# Reading the Binding Surface of a DUF4440 Domain

How does a small protein hold a surface that is greasy in one place, charged in another and lined with exposed backbone in a third? That is the problem posed by this target, the DUF4440 domain-containing protein from Aquabacterium. A binder has to bury nonpolar side chains, answer acidic ones and satisfy polar backbone groups, all at once.

Target sequence: MHLSPMDDLLKTLSALELALHHPGSTLTFREFDALLHPDFHEVGKSGQAYSRAEVLNFLSLHPGPMPTAAHDLQVSLLTPGCALLTYRSVHLDTPEPLHVLRSSVWQMHEGHWRLRYHQGTVAFC

Starting binder sequence: SSNQTPAEKFAQEVKNVAPILEPMAKHLTKKLVPKGLKEAEEKGISVEEGLRRVEKRVAETVAMAAIILLFGPPM

The binder is a 75-residue miniprotein. Its helix 1 runs past the target's Gln48 and Glu54 towards Phe124, and its helix 2 lies along Thr94 to Glu96. Its C-terminal loop ends at a mixed patch that includes the target's Leu20, His21, Glu42, Phe58 and His118.

Structures and outcomes alike are computed: each verdict is a prediction read from a modelled interface, not a measurement. Each candidate carries two swaps and is compared with the parent, the best design so far. Try to answer each question before reading on.

## Helix 1, Arg57 and the loop

Q: The binder's Gln12, on helix 1, only grazes the target's Gln48, while Leu32, further along that helix, rests against Glu96. Say whether Q12Y with L32N raises predicted binding.

A: It doesn't; it lowers it by a large margin, and the parent stays. Tyr12 now lies against Gln48 and Asn32 still touches Glu96. The binder's Gln4 gains a hydrogen bond to Gln48 as Asn16 loses one. These small shifts don't explain so large a drop.

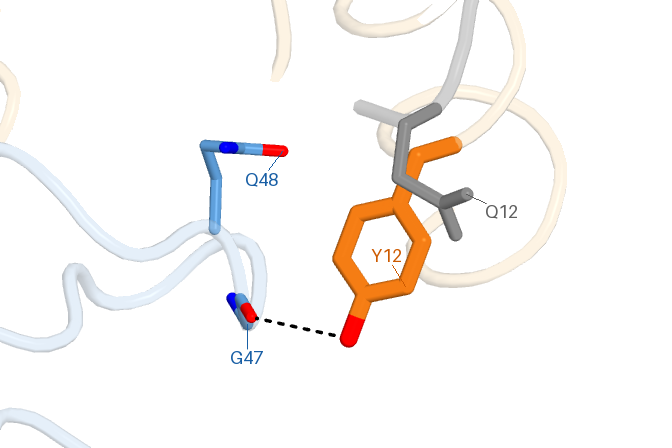
Close-up of Q12Y, with the old side chain in gray, the new one in orange and the target's Gly47 and Gln48 in blue. Throughout, dashed lines are the polar contacts of just the one model drawn; only those that persist from model to model count as bonds in the text.

Q: On helix 2, Arg57 pairs its charge with the target's Glu96, lies against Pro95 and Glu96, and hydrogen-bonds to Pro95's backbone. In the loop, Pro73 touches Phe58 and Met66, and its own backbone bonds to Lys45. Does R57K with P73D help or hurt?

A: Neither, by prediction; the parent stays. Lys57 keeps the salt bridge but not the bond to Pro95's backbone. The side chain of Asp73 bonds to Ser46, Tyr50 and the backbones of Lys45 and Ser46, but contact with Phe58 and Met66 is gone. Elsewhere, Glu13 and Asn16 lose hydrogen bonds to Tyr50 and Gln48. Polar gains and losses may simply offset each other.

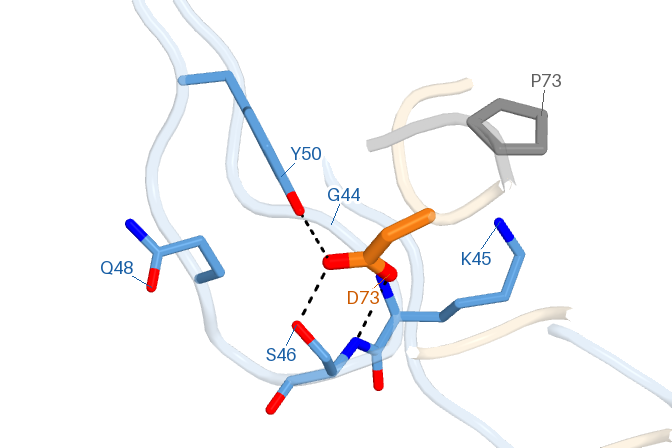
Close-up of P73D, with the old binder laid onto the new pose, beside the target's Gly44, Lys45, Ser46, Gln48 and Tyr50.

Q: The parent's Val17, on helix 1, touches the target's Ser46, and Arg57 still has its salt bridge to Glu96 and its bond to Pro95's backbone. In the computational model, does V17I with R57Y tighten or loosen the complex with the target?

A: It loosens the modelled complex, and the parent is kept. Ile17 still meets Ser46. Tyr57 keeps the bond to Pro95's backbone but offers Glu96 a hydrogen bond instead of a salt bridge. A likely factor is charge: tyrosine has none to set against the acidic Glu96, though Lys31 now forms a salt bridge there.

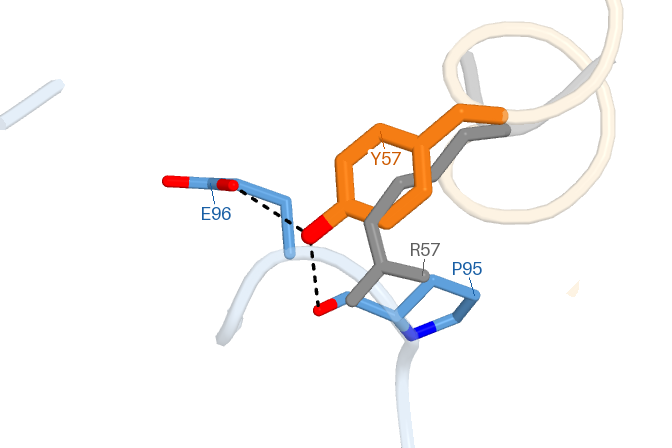
Close-up of R57Y beside the target's Pro95 and Glu96.

## Helix 2 and the C-terminal end

Q: Thr61, on the binder's helix 2, touches Glu96 and hydrogen-bonds to its backbone. Pro74, in the loop, sits against the target's Tyr50, Val55 and Phe58. Say whether T61M with P74W raises predicted binding.

A: It doesn't; it lowers it severely, so the parent stands. The model cannot place this candidate reliably, so no new contacts can be read. One plausible factor is that methionine has no hydroxyl to replace threonine's bond to Glu96, but the trial doesn't separate that from the effect of Trp74.

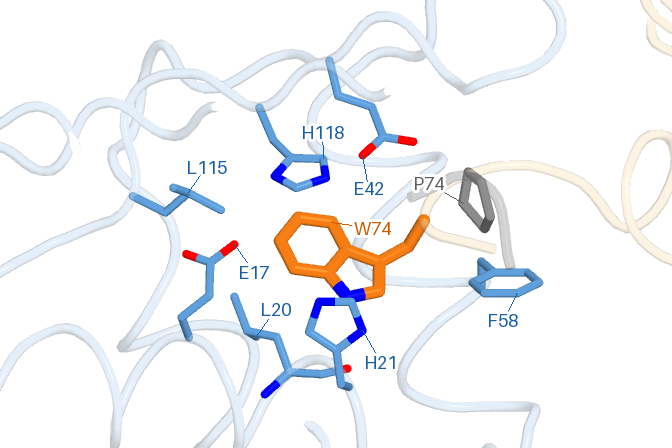
Close-up of P74W beside the target's Glu17, Leu20, His21, Glu42, Phe58, Leu115 and His118.

Q: Thr61 is swapped again, this time along with Leu69, a helix 2 residue that rests on the target's Lys45. Does T61I with L69Q help or hurt?

A: It hurts badly, according to the prediction, and the parent is unchanged. Again there is no dependable placement for either new side chain. Isoleucine is branched like threonine but lacks the hydroxyl, which may matter here; Gln69 could equally share the blame.

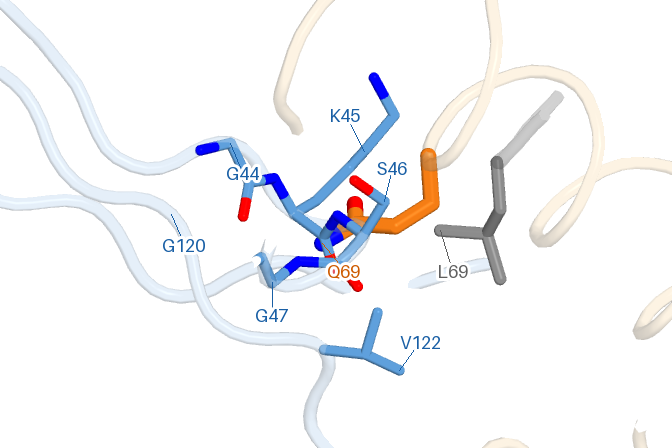
Close-up of L69Q, laid onto the earlier design's pose, beside the target's Gly44, Lys45, Ser46, Gly47, Gly120 and Val122.

Q: Leu32 again starts out against Glu96. Met75, the binder's last residue, covers the target's Leu20, His21, Glu42 and His118, and its backbone bonds to Glu42 and Lys45. In the computational model, does L32N with M75T tighten or loosen the complex with the target?

A: It loosens the modelled complex greatly, and the parent remains. The predicted arrangement is too uncertain to interpret contact by contact. Threonine is smaller than methionine and probably covers less of the patch, though Asn32 arrives at the same time.

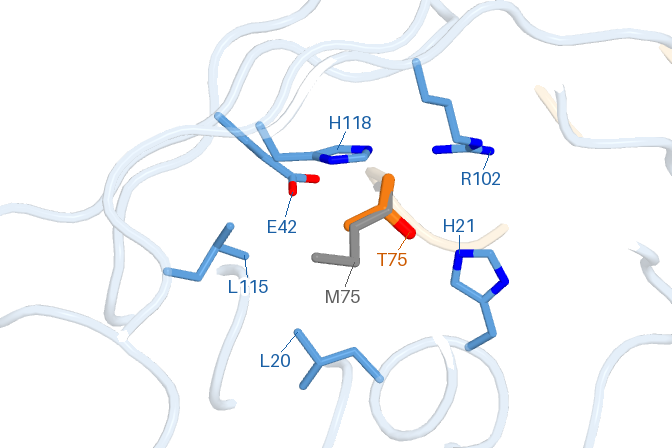
Close-up of M75T beside the target's Leu20, His21, Glu42, Arg102, Leu115 and His118.

Q: Arg57 still grips Pro95 and Glu96, and Pro73 still touches Phe58 and Met66 while its backbone bonds to Lys45. Say whether R57Q with P73G raises predicted binding.

A: It doesn't; it lowers it, and the parent holds. Gln57 keeps only a hydrogen bond to Glu96, and Gly73 merely brushes Lys45 and Phe58. Lys31 gains a salt bridge to Glu96 and Leu69 reaches Val122, but Met75 loses contact with Glu42. Both new residues offer less than the old ones: glutamine has no charge, and glycine has no side chain.

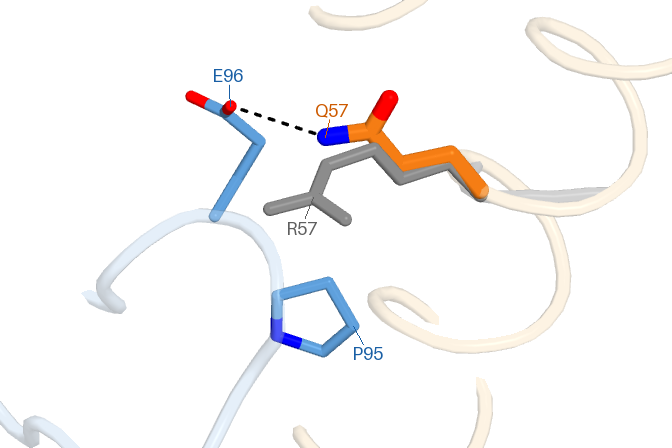
Close-up of R57Q beside the target's Pro95 and Glu96.

## Ser or Thr at 61, and the last loop residues

Q: Thr61 bonds to Glu96's backbone, and Met75 lies over Leu20, His21, Glu42 and His118. Does T61S with M75F help or hurt?

A: It helps, by prediction, and this candidate becomes the new parent. Ser61 repeats the contacts of Thr61. Phe75 meets His21, Val55, Phe58, Leu59 and His118, keeping its backbone bond to Lys45 but not the one to Glu42. Lys31 also gains a salt bridge to Glu96. An aromatic ring probably suits a patch containing phenylalanine and histidines, although the two swaps aren't tested apart.

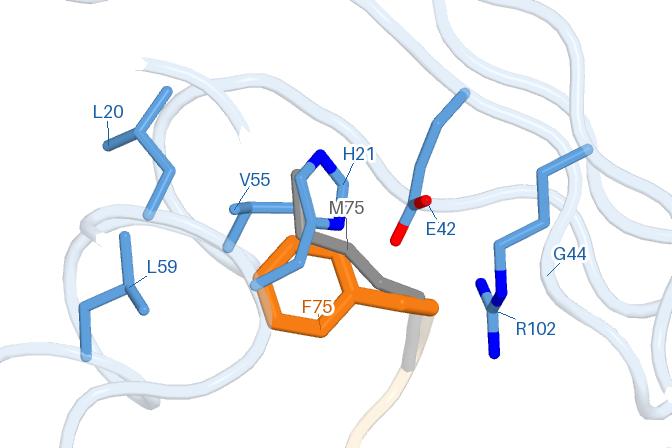
Close-up of M75F beside the target's Leu20, His21, Glu42, Gly44, Val55, Leu59 and Arg102.

Q: In the new parent, helix 1's Met24 rests on the target's Phe124, and Pro73 touches Phe58 and Met66, with its backbone bonded to Lys45. In the computational model, does M24R with P73D tighten or loosen the complex with the target?

A: It loosens the modelled complex, so the parent stays. Arg24 leaves Phe124 for Leu98 and the backbone of Glu96. Asp73 bonds to Ser46, Tyr50 and the backbones of Lys45 and Ser46. Meanwhile Lys9 loses its salt bridge to Glu54 and its contact with Gln48, and that lost charge pairing may outweigh the new polar bonds.

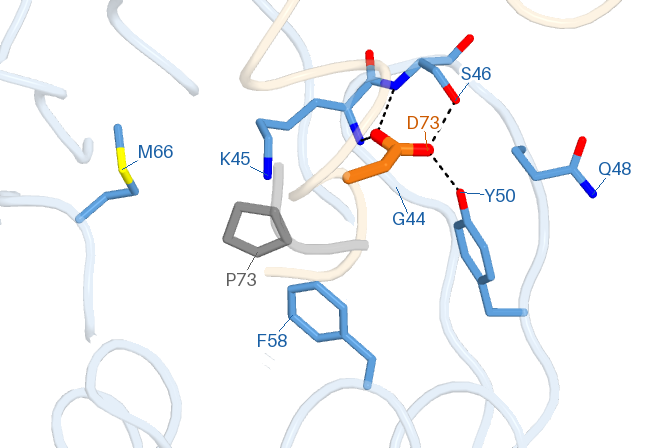
Close-up of P73D beside the target's Gly44, Lys45, Ser46, Gln48, Tyr50, Phe58 and Met66.

Q: His27, on helix 1, touches Phe124 and hydrogen-bonds to Cys125's backbone. Ser61, on helix 2, does the same kind of work at Glu96. Say whether H27L with S61I raises predicted binding.

A: It doesn't; it lowers it drastically, and the parent is retained. The model has no trustworthy position for either new residue. Both swaps replace a side chain that can hydrogen-bond with one that cannot, which may leave polar backbone unsatisfied.

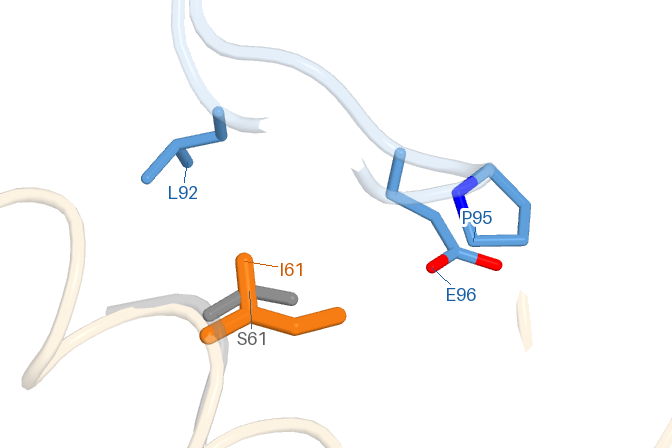
Close-up of S61I beside the target's Leu92, Pro95 and Glu96.

Q: Gly72, in the loop, hardly meets the target's Phe58, while its neighbour Pro74 rests on Tyr50 and Phe58. Does G72Y with P74I help or hurt?

A: The prediction says it helps, and both swaps carry forward into a new parent. Tyr72 lies on Pro65, and its backbone bonds to Lys45. Ile74 touches Tyr50, Val55 and Phe58. Phe75 adds contact with Leu115 and a backbone bond to Arg102, though Asn16 loses its contacts with Gly47. Two larger nonpolar surfaces probably cover more of the target; their shares can't be separated.

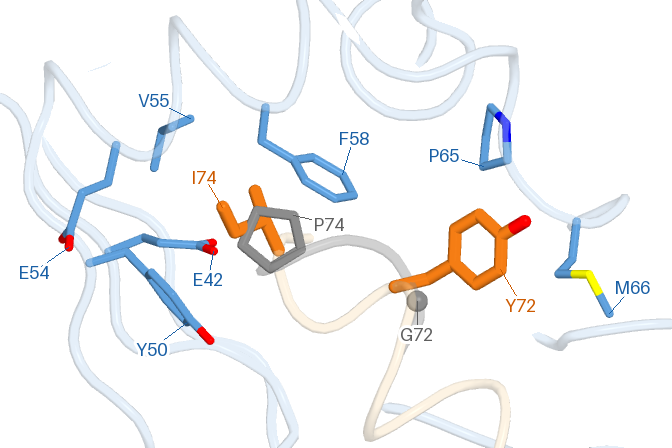
Close-up of P74I and G72Y beside the target's Glu42, Tyr50, Glu54, Val55, Phe58, Pro65 and Met66.

## From the outer positions to the helix 2 contacts

Q: Neither Thr5, near the binder's start, nor Ala18, on helix 1, has a lasting contact with the target. In the computational model, does T5S with A18E tighten or loosen the complex with the target?

A: Neither; the modelled complex is about as strong as before, and the parent stays. Ser5 and Glu18 don't engage the target either. Tyr72 gains contact with His62 and Ile74 with Glu42. Positions facing away from the target plausibly have little direct influence.

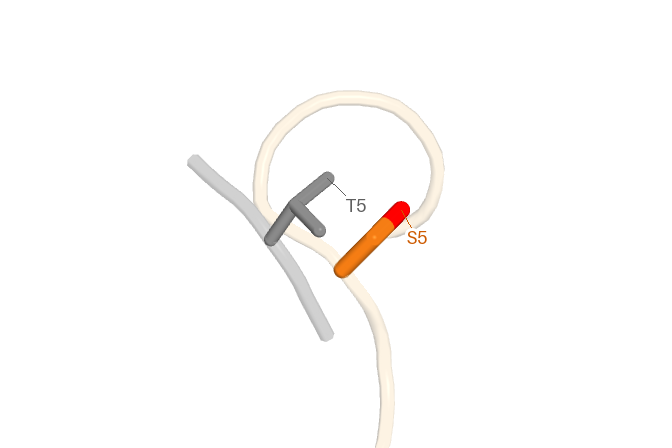
Close-up of T5S, where no target residue is close enough to be drawn.

Q: Ile68, on helix 2, touches the target's Met66, His91 and Leu98. Pro73 now rests on Tyr50 and Phe58. Say whether I68S with P73L raises predicted binding.

A: It doesn't; it lowers it by a wide margin, and the parent survives. The new side chains have no reliable modelled positions. Serine is small and polar, so it probably serves a nonpolar contact poorly, but Leu73 may also contribute.

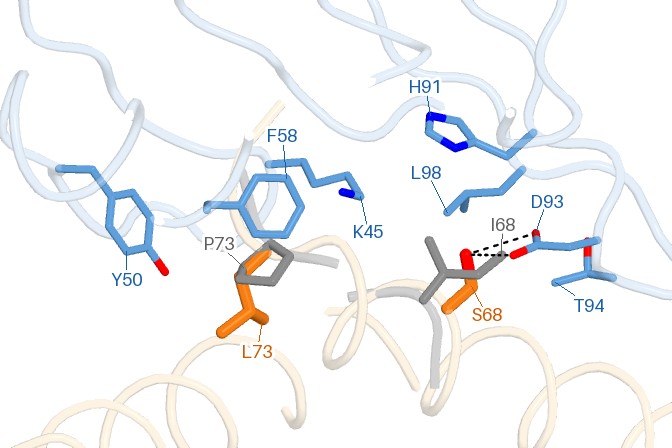
Close-up of P73L and I68S beside the target's Lys45, Tyr50, Phe58, His91, Asp93, Thr94 and Leu98.

Q: Arg57 has its salt bridge to Glu96 and its bond to Pro95's backbone, and Leu69 rests on Lys45. Does R57Y with L69P help or hurt?

A: It hurts, with a large predicted loss; the parent is unchanged. Tyr57 again bonds to Glu96 and Pro95's backbone without a salt bridge, and Pro69 still touches Lys45. Ala65 loses Leu98, and Phe75 loses its backbone bond to Arg102. Proline tends to disrupt helices, which may add to the loss of charge at position 57.

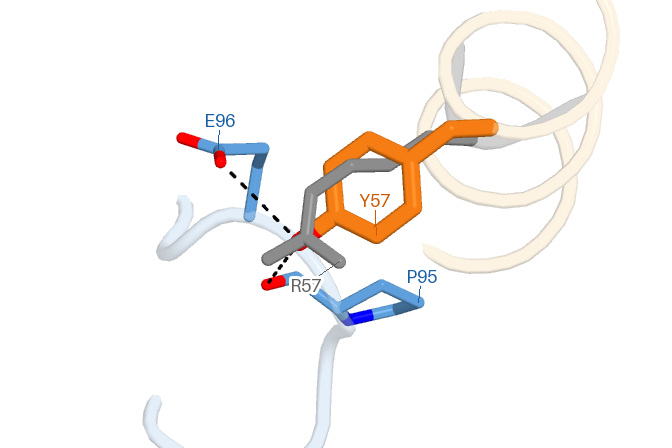
Close-up of R57Y beside the target's Pro95 and Glu96.

Q: Glu60, on helix 2, scarcely reaches the target's Pro95, while Ile68 touches Met66, His91 and Leu98. In the computational model, does E60L with I68L tighten or loosen the complex with the target?

A: Neither; modelled binding is essentially level, and the parent stays. Leu60 settles on Pro95, but Leu68 keeps only His91, and Ala65 loses Leu98. Ile74 gains Glu42. New nonpolar contact in one place may compensate for what is lost in another.

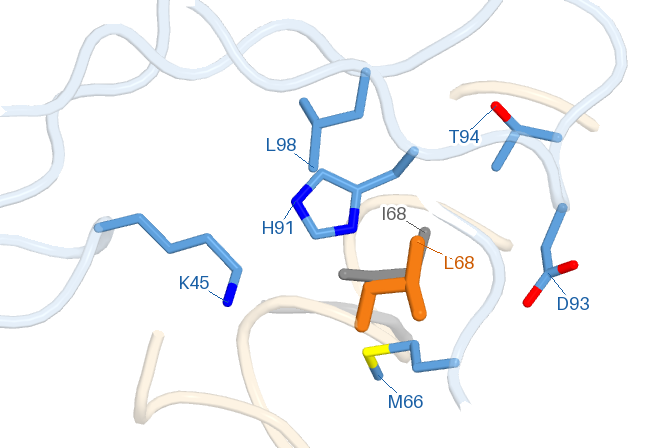
Close-up of I68L beside the target's Lys45, Met66, His91, Asp93, Thr94 and Leu98.

Q: Lys31, on helix 1, forms a salt bridge with Glu96 and bonds to Cys125's backbone. Leu69 lies against Lys45. Say whether K31E with L69R raises predicted binding.

A: It doesn't; it lowers it very strongly, and the parent is kept. Neither residue can be placed with confidence. Each swap sets like charge near like, Glu31 by the target's Glu96 and Arg69 by its Lys45, so repulsion is a reasonable suspect.

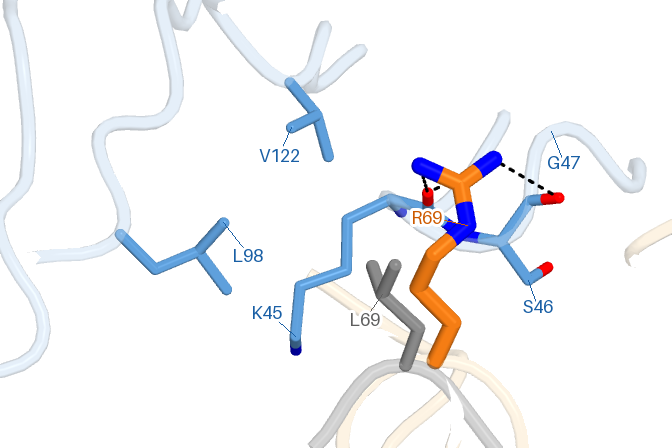
Close-up of L69R beside the target's Lys45, Ser46, Gly47, Leu98 and Val122.

Q: Lys9, on helix 1, touches Gln48 and Tyr50, bonds to Ala49's backbone and forms a salt bridge with Glu54. Ala65, on helix 2, rests on Leu98. Does K9P with A65P help or hurt?

A: It hurts greatly, by prediction, and the parent stands. Pro9 has no lasting contact, and Pro65 shifts to Leu92. His27 and Lys31 lose their bonds to Cys125's backbone, and Glu13 loses contact with Gln48. Putting proline into both helices probably disturbs them, on top of removing the charge of Lys9.

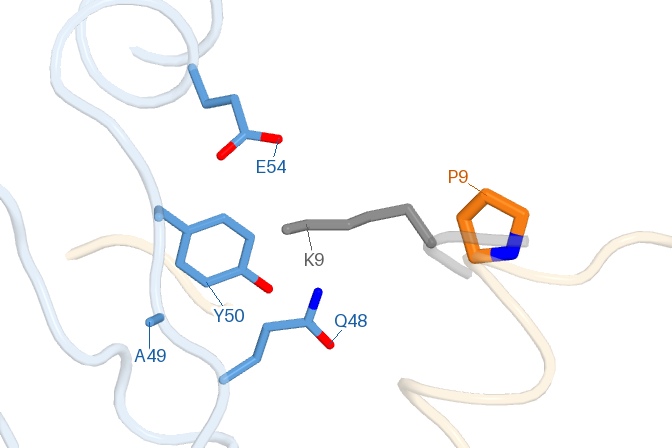
Close-up of K9P beside the target's Gln48, Ala49, Tyr50 and Glu54.

## The whole interface

The overall best is the parent that took on G72Y and P74I, which already carried T61S and M75F. It is predicted to bind far better than the starting design, with a confidently modelled interface.

Final binder sequence: SSNQTPAEKFAQEVKNVAPILEPMAKHLTKKLVPKGLKEAEEKGISVEEGLRRVEKRVAESVAMAAIILLFYPIF

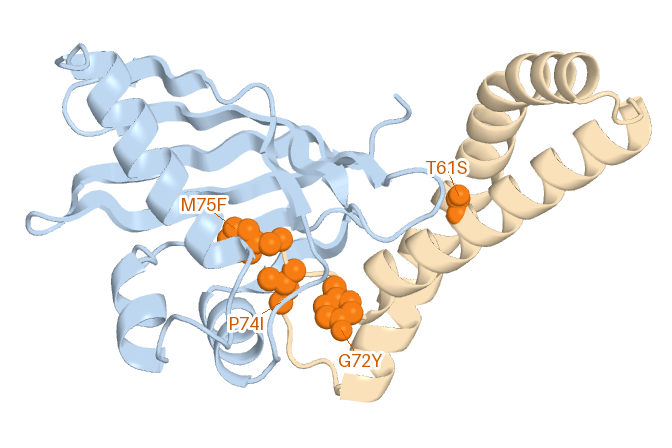
The whole final complex, with the target in pale blue, the binder in pale orange and the side chains that differ from the start as orange spheres.

## What this target wants from a binder

The predictions favor a nonpolar C-terminal end. Phe75 suits the patch around His21, Leu59, Leu115 and His118, while the candidate with the smaller Thr75 does badly. Ile74 and Tyr72 arrive together in an improved design, so they are best treated as a pair. Trp74 appears only in a failing combination, a caution against assuming that bigger is always better.

Around Glu96, they favor positive charge and a small hydroxyl. Arg57 is the safest choice: Lys57 appears in a level candidate, while Tyr57 and Gln57 appear only in weaker ones. Lys31 adds a second positive charge. At position 61, serine and threonine both bond to Glu96's backbone, and every candidate with methionine or isoleucine there falls sharply.

On helix 1, Lys9 answers Glu54, and His27 reaches Cys125's backbone. On helix 2, Leu69 and Ile68 deserve nonpolar side chains: glutamine, arginine and proline at 69 and serine at 68 all sit in candidates that fall far, whereas Leu68 appears in a level one. Pro73 is best left alone, since none of its replacements comes with a gain.

Avoid proline within the helices, acidic residues facing Glu96, and the loss of side chains that bond to exposed backbone. Because every candidate combines two swaps, these are leanings of the predictions, not isolated effects.